The starting design is a 67-residue minibinder, modelled as two main helices joined by a loop and lying against a mostly helical surface of aminopeptidase N from Alphaproteobacteria.

Target sequence: MIGSFANGNPTGFNRKDGAGYELLADCALRIDKFNPNMAARLLGAFESWRILEPGRQARAKASLEGLANAELSNDSYEIVSKTLGDE

Starting binder sequence: SNSSDAKEAAQKAIDEFFDKNPDAMKSILKKLDGQDPNGPLSPELNKKIMELIEKYEDVLEKVKKIQ

Here is the predicted structure of the unmutated complex.
């Protein structure tokens, strides 16, 4: 085993891990099965993702891509698709 | 320079939301994960979800106004 090393991210990095966006995306995905209107409102939270710092931007984008590959209502899918930066 | 300050303020508002609500989101996910997909949301869970949505919509409004 050679890949064991401790020079990972030293400090300040952990606050930018994007866990909130993963939780929010999971909430929206599950809510969409019960109430697409509520899910669509929650997905509006991603509309500002491009103004974020690159690290958070990447995490928000990854969450949106996961949603786009999931089983969504038509309304929720349209929001996710537009938010990902179609024209 | 003012554009950079607006971005920083927006990110701070979003970070505060995620710092203060992770337990609420995790609780909602856990309850949703166990929810019967053919059944309605319980009134208590529906209320928790609406509270989360309203909190985040307040954050988004602030983010839009900072620009």
């Amino acid at each position: 085993m050679i890949g064991s090393f401790a020079n990972g991210n030293p400090t300040g990095f952990n606050r930018k891990d994007g866990a909130g966006y993963e939780l929010l995306a999971d909430c929206a995905l599950r809510i969409d099965k019960f109430n697409p209107n509520m899910a669509a409102r929650l997905l509006g939270a991603f509309e500002s993702w491009r103004i974020l710092e690159p690290g958070r931007q990447a995490r928000a984008k990854a969450s949106l891509e996961g949603l786009a590959n999931a089983e969504l209502s038509n309304d929720s899918y349209e929001i996710v698709s537009k938010t990902l930066g179609d024209e | 320079s003012n554009s950079s300050d607006a971005k920083e303020a927006a990110q701070k508002a979003i970070d505060e939301f995620f710092d203060k609500n992770p337990d609420a989101m995790k609780s909602i996910l856990k309850k949703l994960d166990g929810q019967d997909p053919n059944g309605p949301l319980s009134p208590e869970l529906n209320k928790k979800i609406m509270e989360l949505i309203e909190k985040y919509e307040d954050v988004l409004e602030k983010v839009k106004k900072i620009q």

Along the binder's first helix, F18, M25, L29 and L32 cover a strip running from target Y21 through L23, L24 and C27 to I31 and F34. Binder Q11 hydrogen-bonds to the backbone of target E53, and the binder's loop rests on target F34. On the second helix, binder I49, M50 and I53 gather around target M38. Salt bridges join binder D15 to target R56, binder D33 to target R30, and binder E57 to target R41.

All structures here, and every shift in binding, come from computation and have not been checked by experiment. Each round makes several replacements in the binder and is compared with the running best.

## Round 1: positions 8, 26 and 39

With E8->R, K26->R and G39->S, the design is predicted to bind better than the start. Binder position 8 has no lasting contact with the target as either residue. Binder R26 leans on target L23, as the lysine did, and binder S39 gives up the glycine's faint touch on target F34.

Both lysine and arginine can lay a long aliphatic stem against a leucine while keeping their charge in water, so that replacement is conservative. The contacts do not explain the predicted gain. All three replacements carry forward.

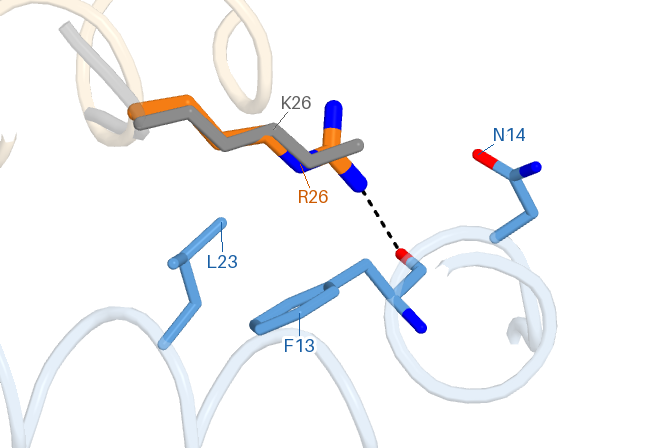
K26->R beside target F13, N14 and L23, with the old side chain in gray, the new one in orange and target residues in blue. Dashes in these pictures mark polar contacts in a single prediction; the discussion ignores those that don't recur across predictions.

## Round 2: positions 32, 33 and 49

L32->Y, D33->P and I49->T give a large predicted loss, and the variant cannot be placed on the target with confidence. In the running best, binder L32 lies against target R30 and F34, binder D33 pairs with target R30, and binder I49 covers target I31 and M38.

Any of the three could be responsible. Tyrosine may be too bulky, proline removes the charge and disrupts helical hydrogen bonding, and threonine brings a hydroxyl to a greasy patch. None is kept.

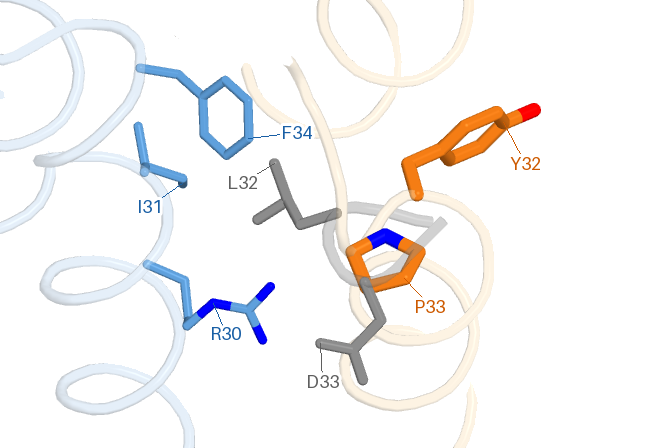
L32->Y and D33->P near target R30, I31 and F34, with the variant laid onto the earlier design's pose.

## Round 3: positions 7, 18 and 46

The variant carrying K7->L, F18->Q and N46->F is a far poorer predicted binder. It has no reliable pose, so only the old contacts can guide us. Binder K7 just grazes target I51, binder F18 sits over target G20, Y21 and L24, and binder N46 touches target M38.

Glutamine probably makes a poor cover for the nonpolar patch under binder position 18, though a large ring at 46 could also crowd the interface. The running best is unchanged.

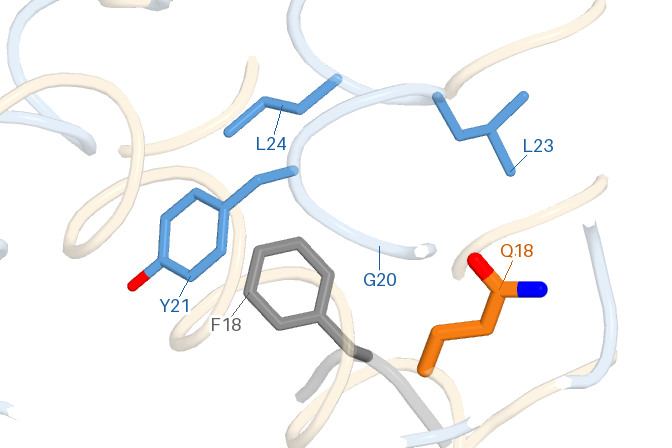
F18->Q shown with target G20, Y21, L23 and L24, after overlaying the variant on the earlier design's pose.

## Round 4: positions 25, 52 and 57

M25->L, L52->I and E57->K are together predicted to bind worse. Binder M25 reaches target L23, L24 and C27, whereas leucine here misses L24. Binder position 52 only brushes target L42 with either side chain. Binder K57 puts a positive charge near target R41, where glutamate formed a salt bridge, and binder N46 comes away from target M38.

Turning attraction into repulsion is a plausible cause, although the replacement at 25 may contribute. The set is dropped.

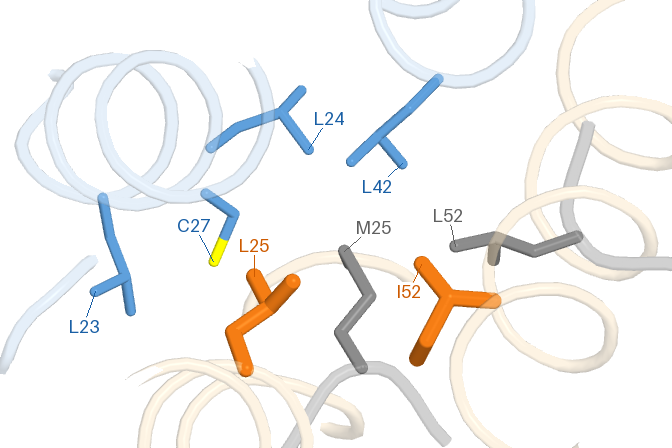
M25->L and L52->I, with target L23, L24, C27 and L42.

## Round 5: positions 26, 49 and 57

For R26->L, I49->P and E57->P, the result is a large predicted loss. No dependable pose emerges. Beforehand, binder R26 touches target L23, binder I49 meets target I31 and M38, and binder E57 pairs with target R41.

Proline lacks the backbone NH that a helix needs, so two of them probably distort the binder's second helix, besides removing its isoleucine and glutamate. That leaves little to learn about leucine at 26. Nothing carries forward.

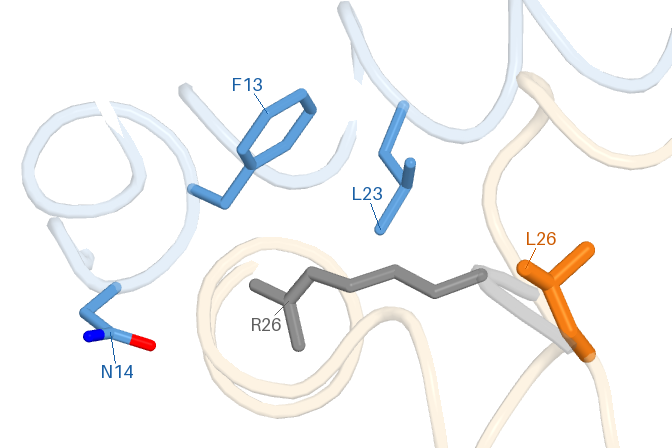
R26->L near target F13, N14 and L23, with the variant superimposed on the earlier design's pose.

## Round 6: positions 11, 18 and 29

Q11->T, F18->L and L29->I leave predicted binding about the same. Binder T11 keeps the hydrogen bond to the backbone of target E53 and stays against target R56, but no longer rests on target L52. Binder L18 covers target G20, Y21 and L24 as phenylalanine did, and binder I29 inherits the leucine's contacts with target D26, C27 and R30. Elsewhere, binder A10 meets target I51, and binder I28 meets target C27 and I31.

An aromatic ring at 18 thus appears unnecessary, since a smaller hydrophobic residue reaches the same patch. The running best stays in place.

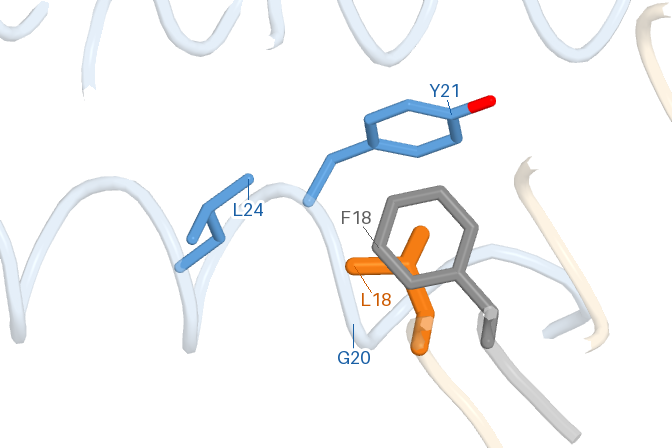
F18->L next to target G20, Y21 and L24.

## Round 7: positions 18, 29 and 53

Combining F18->L and L29->I with I53->V gives a better predicted binder. Each keeps its partners, including binder V53, which still fits against target M38, R41 and L42. The pose shifts, however. Binder Q11 and D15 now hydrogen-bond to target Y21, and binder I28 settles against target C27. Binder Q11 loses its bond to the target E53 backbone, and binder N46 leaves target M38.

Valine is one carbon smaller than isoleucine and may let the helices seat differently. Comparison with round 6 hints at a role for it, but the variants also differ at position 11, so it is not isolated. All three replacements join the running best.

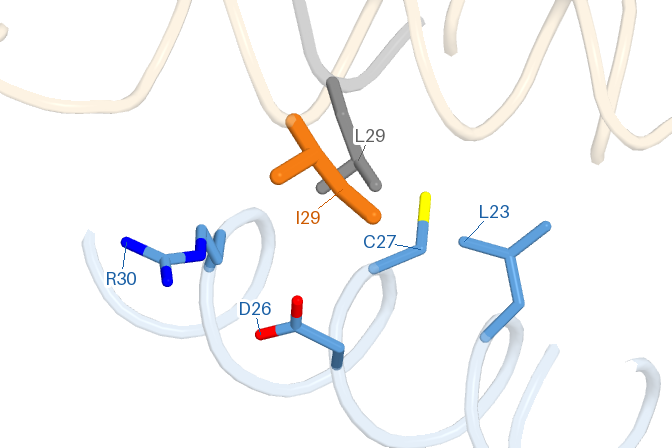
L29->I among target L23, D26, C27 and R30.

## Round 8: positions 15, 32 and 35

With D15->E, L32->E and Q35->R, the design is predicted to bind far worse. Its placement on the target is uncertain. In the running best, binder D15 engages target Y21 and R56, binder L32 nestles among target R30, I31 and F34, and binder Q35 rests on target F34.

Glutamate at 15 preserves the charge but lengthens the reach. At 32 it pushes a charge toward hydrophobic side chains, which seems the likelier problem, even with target R30 nearby. All three are discarded.

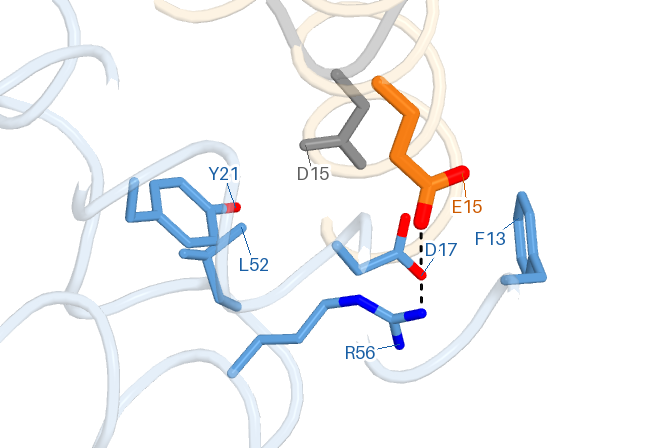
D15->E with target F13, D17, Y21, L52 and R56.

## Round 9: positions 11 and 18

Q11->K and L18->D produce a large predicted loss. Binder K11 has no steady partner, where glutamine engaged target Y21 and L52. Binder D18 abandons target G20, Y21 and L24 for a salt bridge with target R56. The pose moves, separating binder M25 from target C27 and binder I28 from target I31, and bringing binder R26 near the like-charged target R15.

The new salt bridge apparently cannot make up for what is lost. Both polar residues tried at 18 belong to much poorer predicted binders, though neither is tested alone. This pair is not kept.

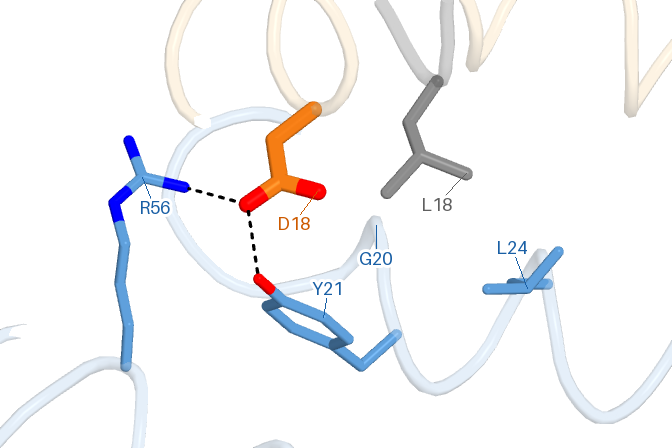
L18->D alongside target G20, Y21, L24 and R56.

## Round 10: positions 49 and 53

The pair I49->S and V53->S makes a far poorer predicted binder. Binder S49 still touches target M38 but loses I31, while binder S53 retains target L42 and loses M38 and R41. Binder Q11 and D15 also let go of target Y21, with Q11 returning to the target E53 backbone.

Serine is short and polar, so these replacements probably leave the hydrophobic surface around target M38 poorly covered. Whatever valine offers at 53, small size alone does not seem to be enough. The running best stands.

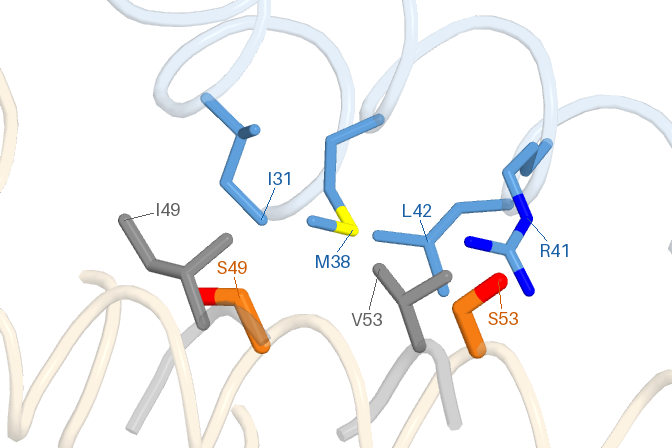
V53->S and I49->S facing target I31, M38, R41 and L42.

## Round 11: positions 19, 32 and 37

D19->Q, L32->Q and P37->F are predicted to bind much worse. Binder position 19 has no stable contact either way, and position 37 remains marginal, with phenylalanine only skimming target F34. Binder Q32 keeps target R30 and F34 but loses I31. Binder Q35 slips off target F34, and the hydrogen bonds to target Y21 disappear.

Even an uncharged polar residue seems a poor substitute for leucine at 32, although losing the proline may also reshape the binder's loop. The replacements are set aside.

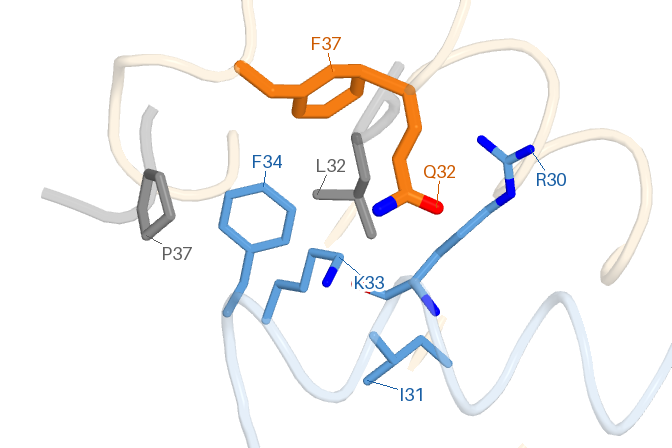
L32->Q and P37->F near target R30, I31, K33 and F34.

## Round 12: positions 22 and 56

P22->A with Y56->K yields a predicted gain. Binder position 22 lightly touches target L23 before and after. Binder K56 keeps the tyrosine's contacts with target L42 and A45, but hydrogen-bonds to the backbone of target R41 instead of G44 and A45. Binder Q11 returns to target E53 and R56, while the bonds from binder Q11 and D15 to target Y21 are lost.

Lysine's stem can cover nonpolar surface while its amine reaches a backbone carbonyl. Alanine may also steady the first helix, so the credit cannot be divided. Both carry forward.

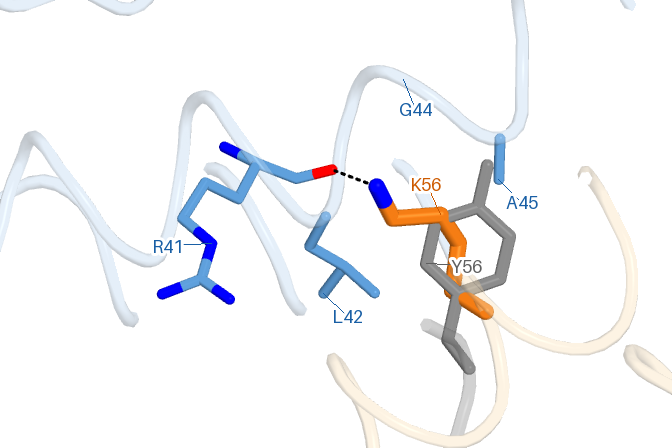
Y56->K beside target R41, L42, G44 and A45.

## Round 13: positions 19 and 38

After D19->S and N38->G, predicted binding is essentially unchanged. Binder S19 loses the aspartate's slight contact with target R15. Binder G38 forms a backbone-to-backbone hydrogen bond with target K33, where asparagine had no regular partner.

Glycine's flexibility may allow that approach, but a bond at an exposed edge competes with water and may be worth little. Neither replacement is adopted.

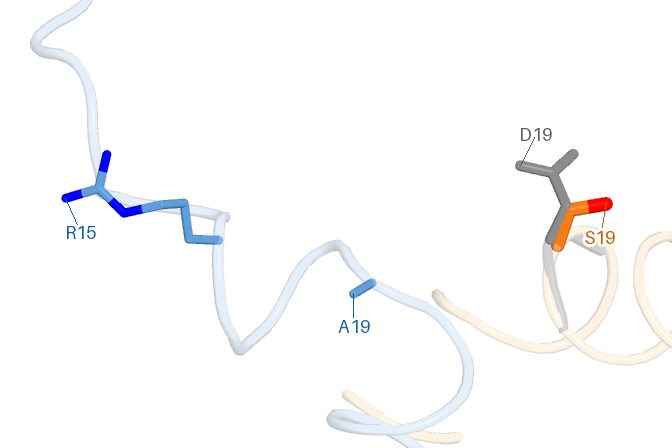
D19->S with target R15 and A19.

## Round 14: positions 7 and 36

K7->A and D36->K make no appreciable difference to predicted binding. Binder position 7 only grazes target I51, and binder position 36 only grazes target F34, with old and new residues alike.

Removing one charge and reversing another is tolerated, presumably because both sit on the rim of the interface. The running best is retained.

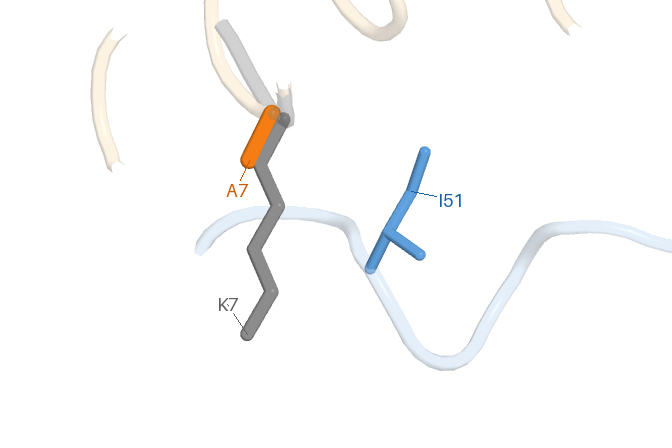
K7->A near target I51.

## Round 15: positions 17, 37 and 41

F17->S, P37->I and L41->R bring a large predicted loss. Binder S17 loses the phenylalanine's faint contact with target A45. Binder I37 lies against target K33, where proline lay against F34, and binder R41 still touches target F34 but now brings a charge. Binder I49 picks up target F34, while binder L18, I28 and Q35 lose target L24, I31 and F34, respectively.

Such scattered losses suggest that the original residues help hold the binder's shape as well as touching the target. None of these replacements is kept.

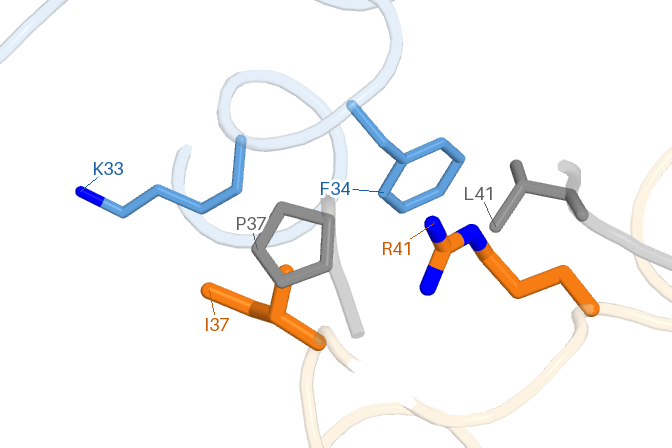
L41->R and P37->I beside target K33 and F34.

## Round 16: positions 25, 35 and 57

The variant with M25->L, Q35->W and E57->Y is a poorer predicted binder. This time binder L25 retains target L23, L24 and C27, and binder W35 rests on target F34 as glutamine did. Binder Y57 hardly reaches target R41, and the salt bridge is gone.

As in round 4, losing that charge pair is a reasonable explanation. Both rounds also contain M25->L, however, so a cost from leucine cannot be excluded. The set is dropped.

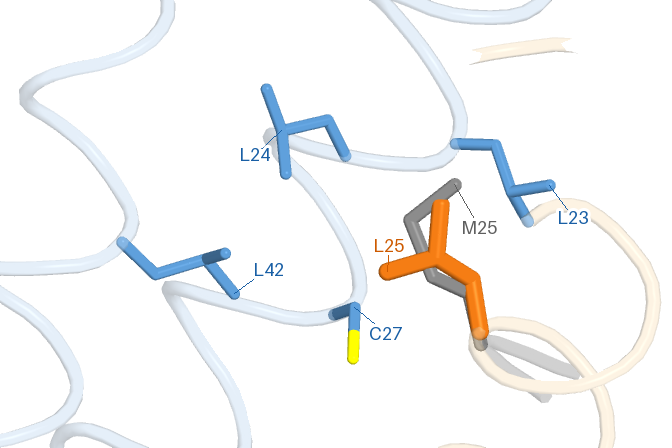
M25->L with target L23, L24, C27 and L42.

The best design overall is the one from round 12, carrying E8->R, F18->L, P22->A, K26->R, L29->I, G39->S, I53->V and Y56->K. It is predicted to bind far better than the start, and its interface is modelled with confidence.

Final binder sequence: SNSSDAKRAAQKAIDEFLDKNADAMRSIIKKLDGQDPNSPLSPELNKKIMELVEKKEDVLEKVKKIQ

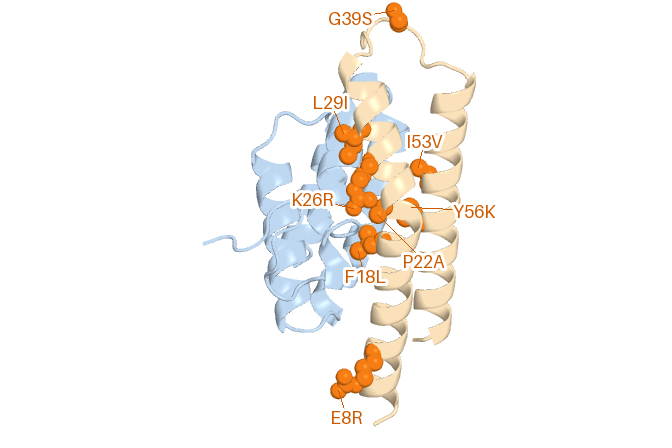
The whole final complex, with the target in pale blue, the binder in pale orange and side chains that differ from the start as orange spheres.

For this target, the predictions favor continuous hydrophobic coverage. On the binder's first helix, that means leucine or phenylalanine at 18 over target Y21 and L24, with M25, I28, I29 and L32 following target L23, C27, I31 and F34. Binder P37 and L41 enclose target F34 from the loop. On the second helix, binder I49, M50 and V53 cover the patch formed by target I31, M38 and L42.

Around that core, they favor acidic residues at binder 15, 33 and 57, facing target R56, R30 and R41. Binder Q11 and K56 supply hydrogen bonds to the target backbone, while binder 7, 19, 36 and 38 appear more forgiving.

Since replacements are always tested in groups, the warnings are inferences. The predictions argue against polar or charged residues at binder 18, 32, 49 and 53, new prolines in the helices, giving up the acid at 57, and disturbing binder F17, P37 and L41 together.